Client: A tryptophan on a helix stands out at this site on the acylphosphatase from Methanoregula sp. What suits the surface around it?

The target is: MMRATLVATGKVQGVGYRQFVSVCAHNHGLHGTVQNMPDGSVQIIAEGSLAALDEFARLVWAHGEPEILVDGMQITQGEATGEFKGFWVKW

The starting nanobody is: QVQLVESGGGLVQAGGSLRLACIASGRTDIIFENAWFRQAPGKEREFVAAIGLLGAKTYYGESVKGRFTISRDNAKNTVYLQMNRLKPEDTAVYFCAARRPGSRNPYLPDSYAFWGQGTQVTVSS

In silico complex, binder last:
């Protein structure tokens, strides 16, 4: 079980991105959170298999979503803590 | 804005092994999808291998399946190509390529925006 922490930049707040990310995470059986950050970025913490995380990391670039523009993504990998019981949008 | 530098090429006997490395610099705060391509004199650039952002999804050209392994170490901004059981027909310049994630076919060179200068691999019989 692995953890990926992703920080997305671009037109990612106020455009439905957190909901888009939440749907992707549920579809891939990932647990964690997604949260708007004060600097305009979106932080995503996702835990699951390496295969699911790899595909998830690609999908959250949101290609094909007309209101969302991801223009950068920082990714940090680590071991999962198991602390998350689902995938939650944080305020 | 990102620069890719290949290393590890050289001359090796048939049946031998080499490990290529591709080191990214510049915009290394973004993890890319990566690939290796090769080009022999007078031939088109041929797909060798590709790897997803976290290293779980891999793709290989038919001629290298089972002999070559692509991997990555994101902490070092480095992508590797382990080449085993080398044959004279593997002789080529090997190029590292990178792209932002997208829906485009990972096998096509046109899907990659960033390229290294290449490293020569020569396999003697």
């Amino acid at each position: 079980m692995m953890r990926a922490t992703l920080v997305a930049t671009g037109k990612v707040q106020g455009v439905g991105y957190r909901q888009f990310v939440s749907v992707c995470a549920h579809n891939h059986g990932l647990h964690g959170t997604v949260q708007n950050m004060p600097d305009g970025s979106v932080q995503i913490i996702a835990e699951g298999s390496l295969a699911a995380l790899d595909e998830f990391a690609r999908l959250v670039w949101a290609h094909g979503e007309p209101e969302i523009l991801v223009d950068g993504m920082q990714i940090t990998q680590g071991e999962a803590t198991g602390e998350f019981k689902g995938f939650w949008v944080k305020w | 804005q990102v620069q890719l530098v290949e290393s590890g090429g050289g001359l090796v006997q048939a049946g031998g092994s080499l490990r290529l490395a591709c080191i990214a610099s510049g915009r290394t705060d973004i993890i890319f999808e990566n690939a290796w391509f090769r080009q022999a004199p007078g031939k088109e650039r041929e797909f060798v291998a590709a790897i997803g952002l976290l290293g779980a999804k891999t793709y290989y050209g038919e001629s290298v399946k089972g002999r070559f392994t692509i991997s990555r170490d994101n902490a070092k901004n480095t992508v590797y190509l382990q080449m085993n059981r080398l044959k004279p027909e593997d002789t080529a310049v090997y190029f590292c390529a990178a792209r932002r994630p997208g829906s485009r076919n990972p096998y096509l060179p046109d899907s990659y925006a960033f390229w290294g200068q290449g490293t020569q691999v020569t396999v003697s019989s």

Consultant: Every structure and binding effect here comes from prediction rather than measurement. Numbering runs sequentially along each chain, not by an antibody scheme. Each variant is compared with the parent sequence, meaning the best design so far.

Client: Take Arg99→Pro in the binder's CDR3, where arginine has no steady target contact.

Consultant: Predicted affinity is far lower, and no reliable pose emerges. Proline restricts the backbone and removes its amide hydrogen, so it may distort the loop.

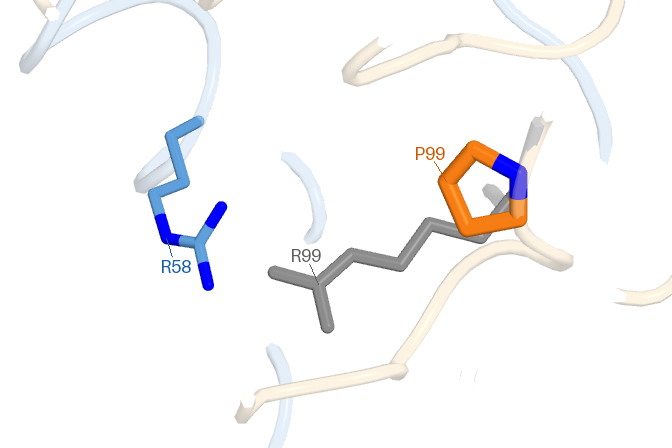
Arg99→Pro near target Arg58, with the old side chain gray, the new one orange and the target blue. Each close-up shows one of several predicted models, with close polar atoms joined by dashes; a bond that most other predictions lack is treated as absent in the text.

Client: What about Gly52→Lys/Ala56→Ile/Arg100→Val? In CDR2, Gly52 grazes target Asp54, while Ala56 packs against target Leu50, Ala51 and Asp54, its backbone hydrogen-bonding to that aspartate. CDR3's Arg100 bonds to the backbone of target Asp71.

Consultant: This is a much poorer predicted binder, with no dependable placement. Larger side chains may crowd CDR2 against the helix, though no substitution is isolated.

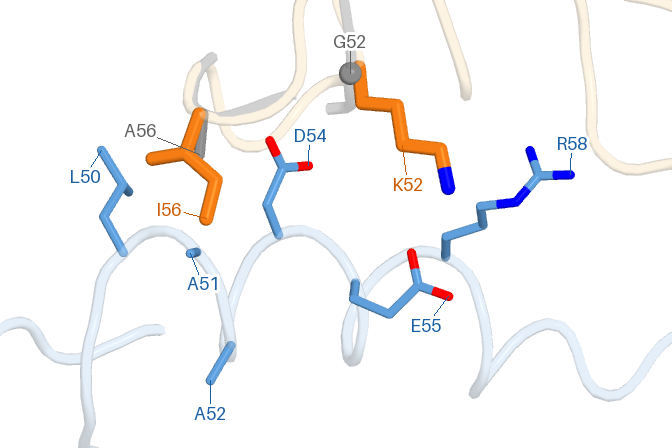
Ala56→Ile and Gly52→Lys, overlaid on the parent's pose, near target Leu50, Ala51, Asp54 and Arg58.

Client: And Ile30→Phe/Ala56→Arg? CDR1's Ile30 rests against target Trp61, and Ala56 against target Leu50, Ala51 and Asp54.

Consultant: The pair is predicted to destabilize the complex greatly, leaving its geometry uncertain. Either replacement could be too bulky.

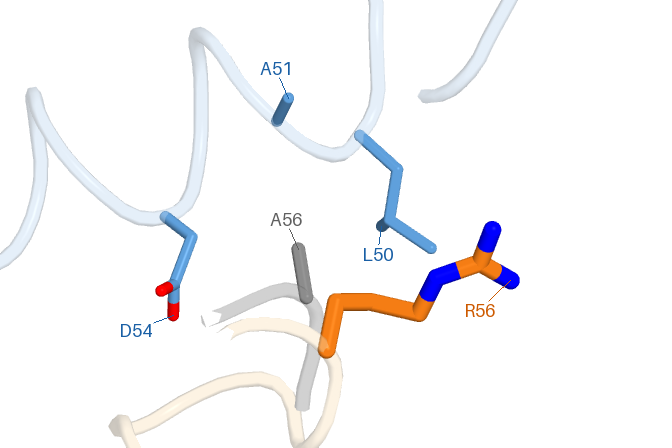
Ala56→Arg beside target Leu50, Ala51 and Asp54.

Client: The backbone of binder Gly55 hydrogen-bonds to target Asp54. What does Gly55→Asn do?

Consultant: Predicted affinity is much lower, without a credible pose. This turn probably needs glycine's flexibility or small size.

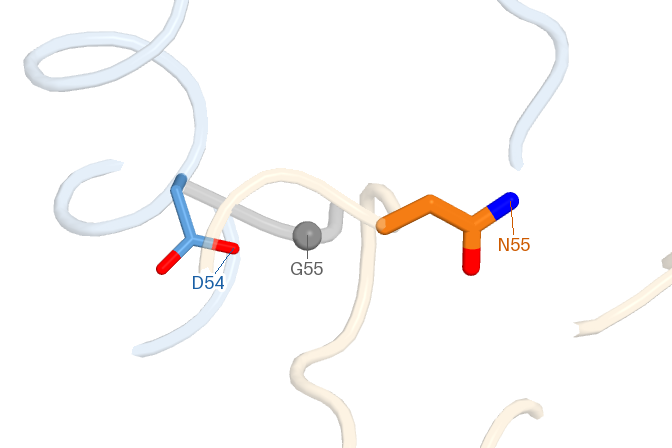
Gly55→Asn beside target Asp54.

Client: How about Ile31→Val/Ala56→Leu? Ile31 lies against target Ile75 on a strand, and Ala56 against the helix bearing target Asp54.

Consultant: The variant is expected to be a far weaker binder and cannot be placed reliably. Every enlargement of Ala56 so far fares badly, suggesting limited room, but each comes with other substitutions.

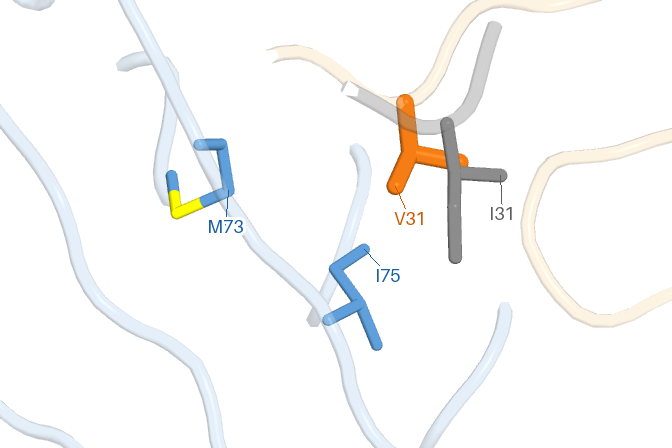
Ile31→Val near target Met73 and Ile75.

Client: What of Gly52→Ser, at the glycine that brushes target Asp54?

Consultant: The modelled interface improves, and this becomes the parent sequence. Ser52 hydrogen-bonds to the aspartate, although binder Lys57 loses its backbone bond there. A small hydroxyl seems able to reach the carboxylate without crowding it.

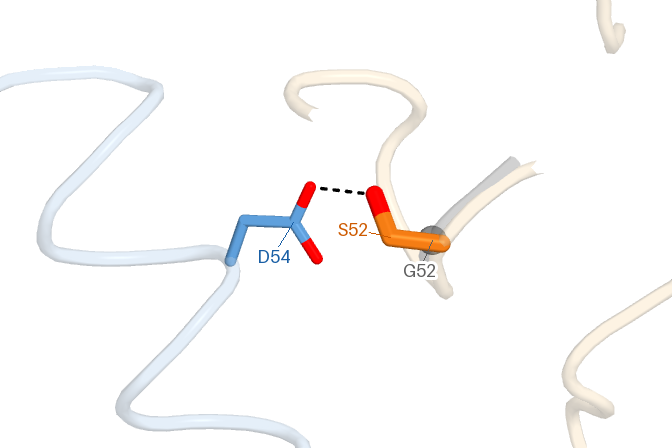
Gly52→Ser beside target Asp54.

Client: And Leu53→Phe? This binder leucine packs against target Ala57 and Arg58, with a backbone bond to target Asp54.

Consultant: Predicted affinity is about the same, so leucine stays. Phenylalanine meets target Ala57 and Ile75, and binder Phe32 reaches target Arg58 and Trp61. However, binder Ile30, Ile31 and Gly55 lose contacts, plausibly cancelling the gains.

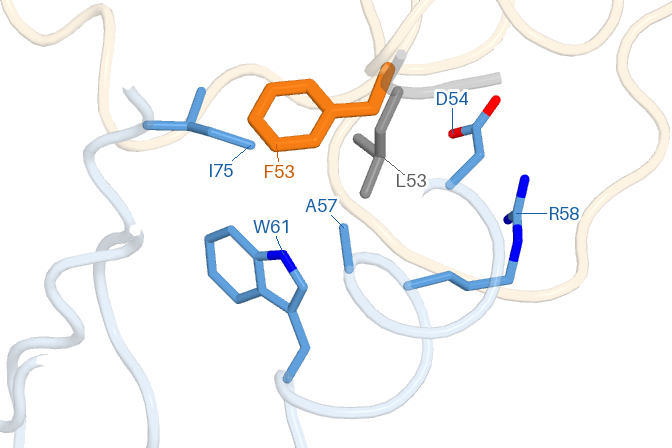
Leu53→Phe among target Asp54, Ala57, Arg58, Trp61 and Ile75.

Client: Consider Ile30→Thr/Gly102→Ser. Ile30 touches target Trp61, and Gly102's backbone bonds to target Arg58.

Consultant: It is a better predicted binder, and both substitutions carry forward. Thr30 still contacts the tryptophan, now joined by binder Arg100. Ser102 only skims target Arg58, and binder Gly55 loses its bond to target Asp54. Fuller packing around the indole may help, but neither substitution can take sole credit.

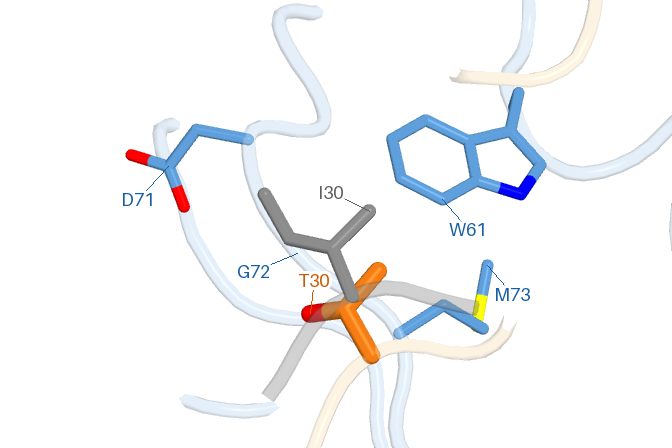
Ile30→Thr near target Trp61, Asp71, Gly72 and Met73.

Client: Does Pro106→Leu matter? That CDR3 proline makes no lasting target contact.

Consultant: The modelled interface rates about equally, and the parent sequence stands. Leucine also stays clear of the target. Around target Arg58, binder Ser102 gains a backbone bond, Pro101 loses packing and Arg99 brings a like charge close, perhaps an even trade.

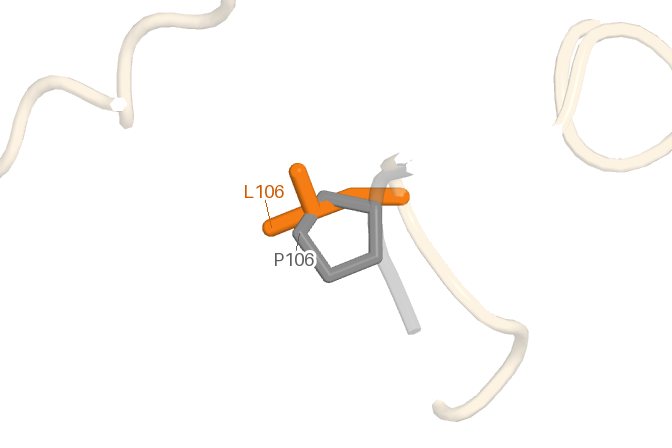
Pro106→Leu, with no target residue near enough to draw.

Client: What about Ile31→Thr? Ile31 packs against target Ile75 and shares a backbone-to-backbone hydrogen bond with target Met73.

Consultant: This is predicted to stabilize the complex and is kept. Threonine preserves both contacts and adds a hydrogen bond to the backbone of target Ile75. Its methyl and hydroxyl probably suit a strand offering both greasy and polar partners, outweighing contacts lost at binder Ala56 and Pro101.

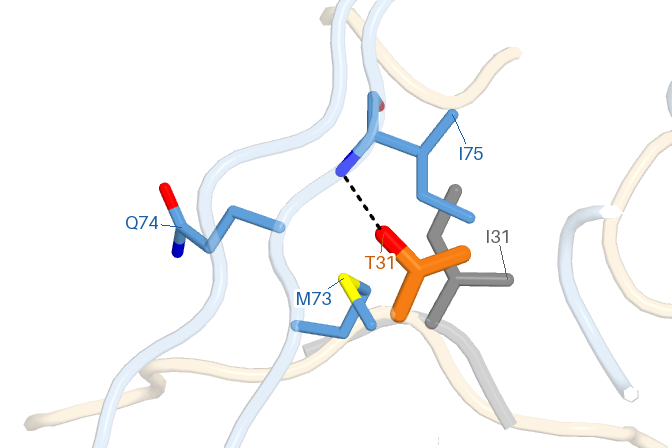
Ile31→Thr beside target Met73, Gln74 and Ile75.

Client: And Thr31→Val/Leu54→Arg? Thr31 holds that strand, while binder Leu54 contacts target Leu53, Asp54, Ile75 and Gln77.

Consultant: The modelled interface deteriorates sharply, and the nanobody docks differently. Val31 has no steady contact, and Arg54 merely brushes target Gln74. Losing the hydroxyl, pushing a charge into a largely hydrophobic patch, or both could be responsible.

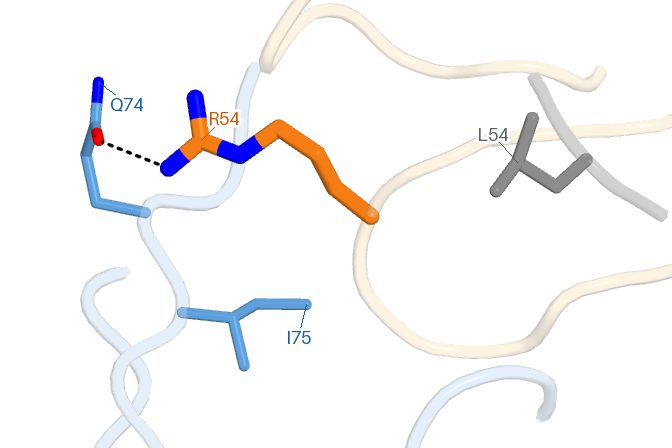
Leu54→Arg near target Gln74 and Ile75, with the parent overlaid on the new pose.

Client: Binder Ser103 has no regular partner on the target. What follows from Ser103→Tyr?

Consultant: Predicted affinity hardly moves, so it is not adopted. The ring lies against target Arg58 and His63, but that extra contact apparently adds little.

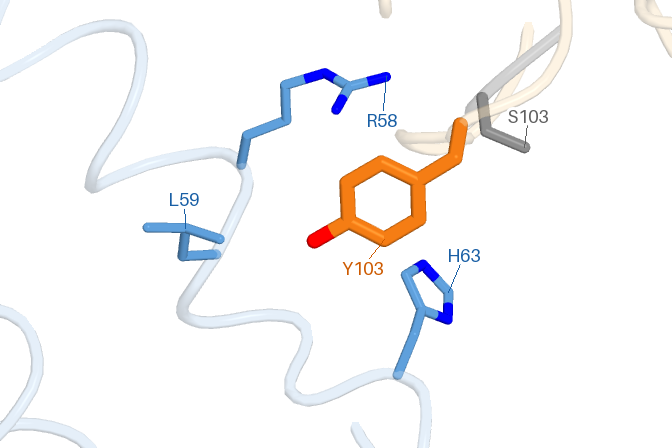
Ser103→Tyr near target Arg58, Leu59 and His63.

Client: And Phe32→Tyr in CDR1, where phenylalanine also lacks a steady contact?

Consultant: It is a comparable predicted binder, and phenylalanine remains. Tyrosine does not engage the target either, so its hydroxyl presumably finds no partner there.

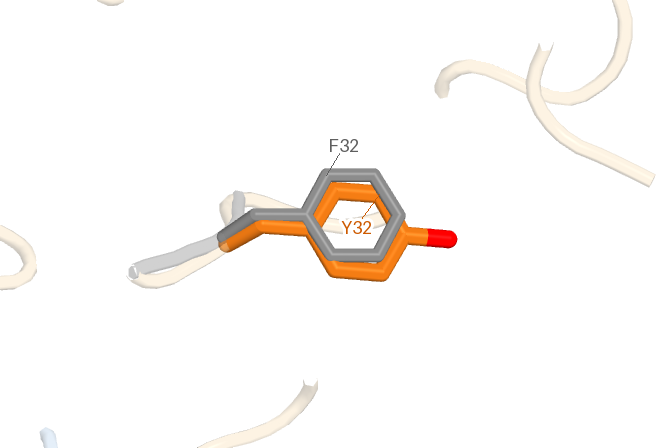
Phe32→Tyr, with no target residue within drawing range.

Client: What about Ser103→Tyr/Pro106→Leu/Ala113→Glu? None of these CDR3 residues consistently touches the target.

Consultant: Predicted affinity is higher, and all three enter the parent sequence. Tyr103 packs against target His63, while Leu106 and Glu113 remain off the interface. The first two were neutral separately and the third is untested alone, so the contacts do not fully explain the gain.

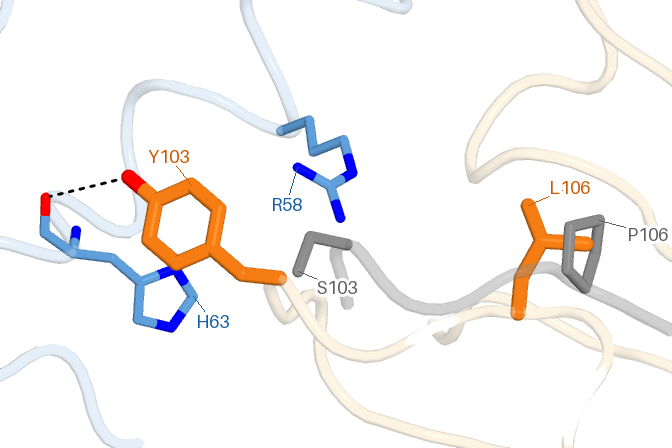
Ser103→Tyr and Pro106→Leu, with target Arg58 and His63.

Client: Ser102's backbone bonds to target Arg58. How does Ser102→Asp fare?

Consultant: Predicted stability is essentially unchanged, and serine stays. Aspartate keeps the backbone bond but forms no salt bridge, which may be why its charge brings nothing.

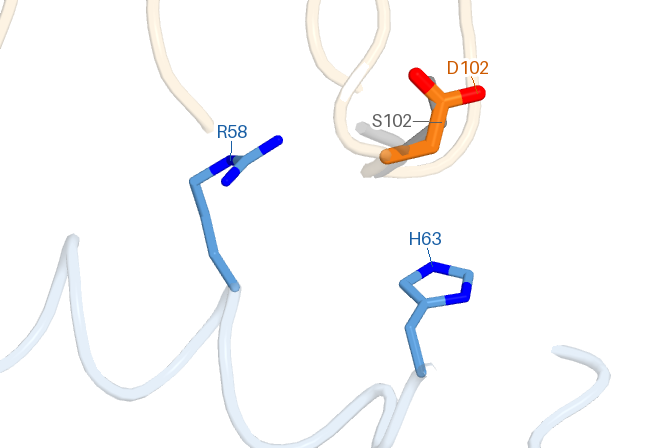
Ser102→Asp near target Arg58 and His63.

Client: And Thr31→Ile/Leu53→Arg/Gly55→Lys? Thr31 bonds to target Met73 and Ile75, binder Leu53 contacts target Asp54, Ala57 and Arg58, and Gly55 grazes the aspartate.

Consultant: A much weaker binder is expected, with no trustworthy pose. Possible causes include the lost hydroxyl, repulsion from target Arg58 and a strained CDR2 turn, and they cannot be separated.

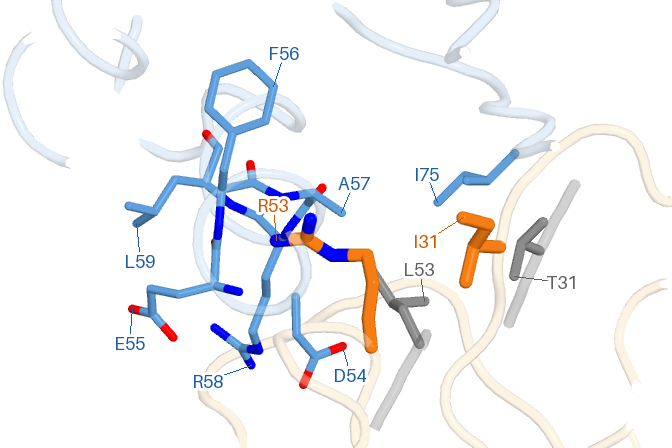
Leu53→Arg and Thr31→Ile, overlaid on the parent's pose, near target Asp54, Ala57, Arg58 and Ile75.

Client: What of Thr30→His/Pro101→Ile/Ser102→Glu? Thr30 and Pro101 flank target Trp61 and hydrogen-bond to target Met73 and His63 respectively, while Ser102 bonds to target Arg58.

Consultant: Together they are predicted to destabilize the complex severely. His30 keeps its bond but leaves the tryptophan for target Gly72. Ile101 packs against target Arg58, Trp61 and His63 without proline's backbone bond, and Glu102 retains serine's bond. CDR2's bonds to target Asp54 also rearrange. A disturbed fit around the tryptophan is plausible, though no single cause is established.

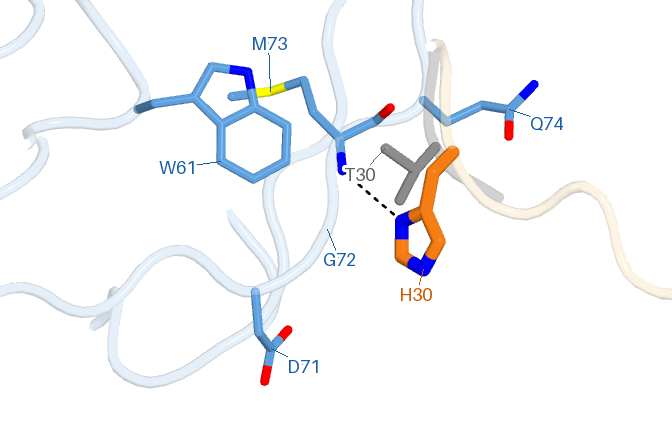
Thr30→His near target Trp61, Gly72 and Met73.

Client: And Thr30→Gly alone, at that threonine touching target Trp61 and the backbone of Met73?

Consultant: Predicted affinity is far lower. Glycine makes only glancing contact with target Met73 and Gln74, suggesting that threonine's packing and hydrogen bond help anchor CDR1.

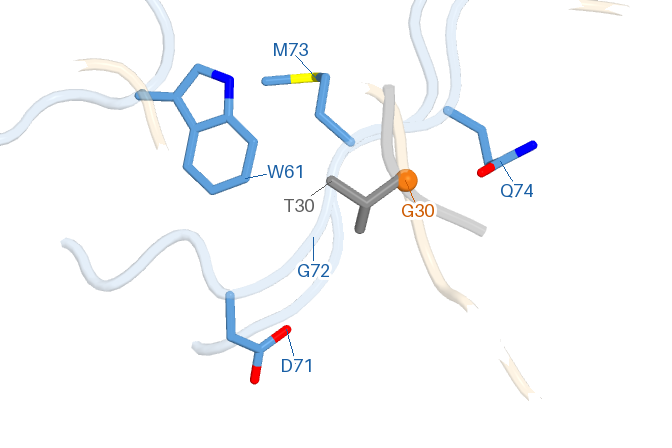
Thr30→Gly near target Trp61, Met73 and Gln74.

Client: What does Ser52→Gly do, given serine's hydrogen bond to target Asp54?

Consultant: It gives a poorer predicted binder, so serine stays. Glycine scarcely reaches the aspartate, and new packing of binder Leu53 against target Ile75 apparently cannot replace the bond.

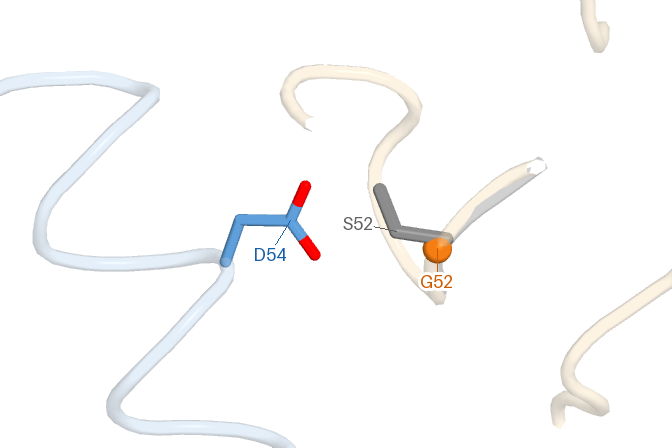
Ser52→Gly beside target Asp54.

Client: Which design is best overall?

Consultant: The one carrying Ile30→Thr/Ile31→Thr/Gly52→Ser/Gly102→Ser/Ser103→Tyr/Pro106→Leu/Ala113→Glu. Its predicted affinity is far higher than the starting nanobody's, and its interface is modelled with confidence.

Its sequence is: QVQLVESGGGLVQAGGSLRLACIASGRTDTTFENAWFRQAPGKEREFVAAISLLGAKTYYGESVKGRFTISRDNAKNTVYLQMNRLKPEDTAVYFCAARRPSYRNLYLPDSYEFWGQGTQVTVSS

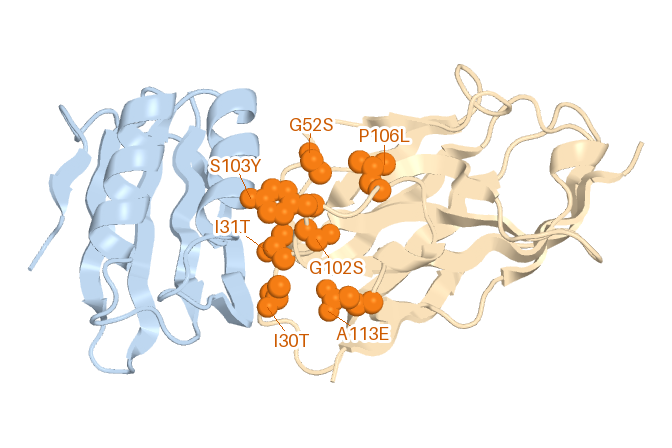
The whole final complex, with the target pale blue, the binder pale orange and the substituted side chains as orange spheres.

Client: So what does this target want from a binder?

Consultant: Along the target strand from Met73 to Ile75, the predictions favor small side chains that both pack and hydrogen-bond, namely threonines at binder positions 30 and 31. Around target Asp54 they favor a compact CDR2, with a hydroxyl at 52, glycine at 55 and probably alanine at 56. Binder positions 53 and 54 suit hydrophobic residues, with leucine at both or phenylalanine tolerated at 53.

Target Trp61 is covered by binder Thr30, Arg100 and Pro101, and target His63 meets Pro101 and Tyr103. Binder Glu33 and Lys57 form salt bridges with target Arg58 and Glu55 respectively, though neither is tested by substitution.

The predictions argue against proline at binder position 99, glycine at 30 or 52, and asparagine at 55. Less certainly, because those substitutions come in combinations, they also disfavor bulk at 56 and long, positively charged side chains from 52 through 56.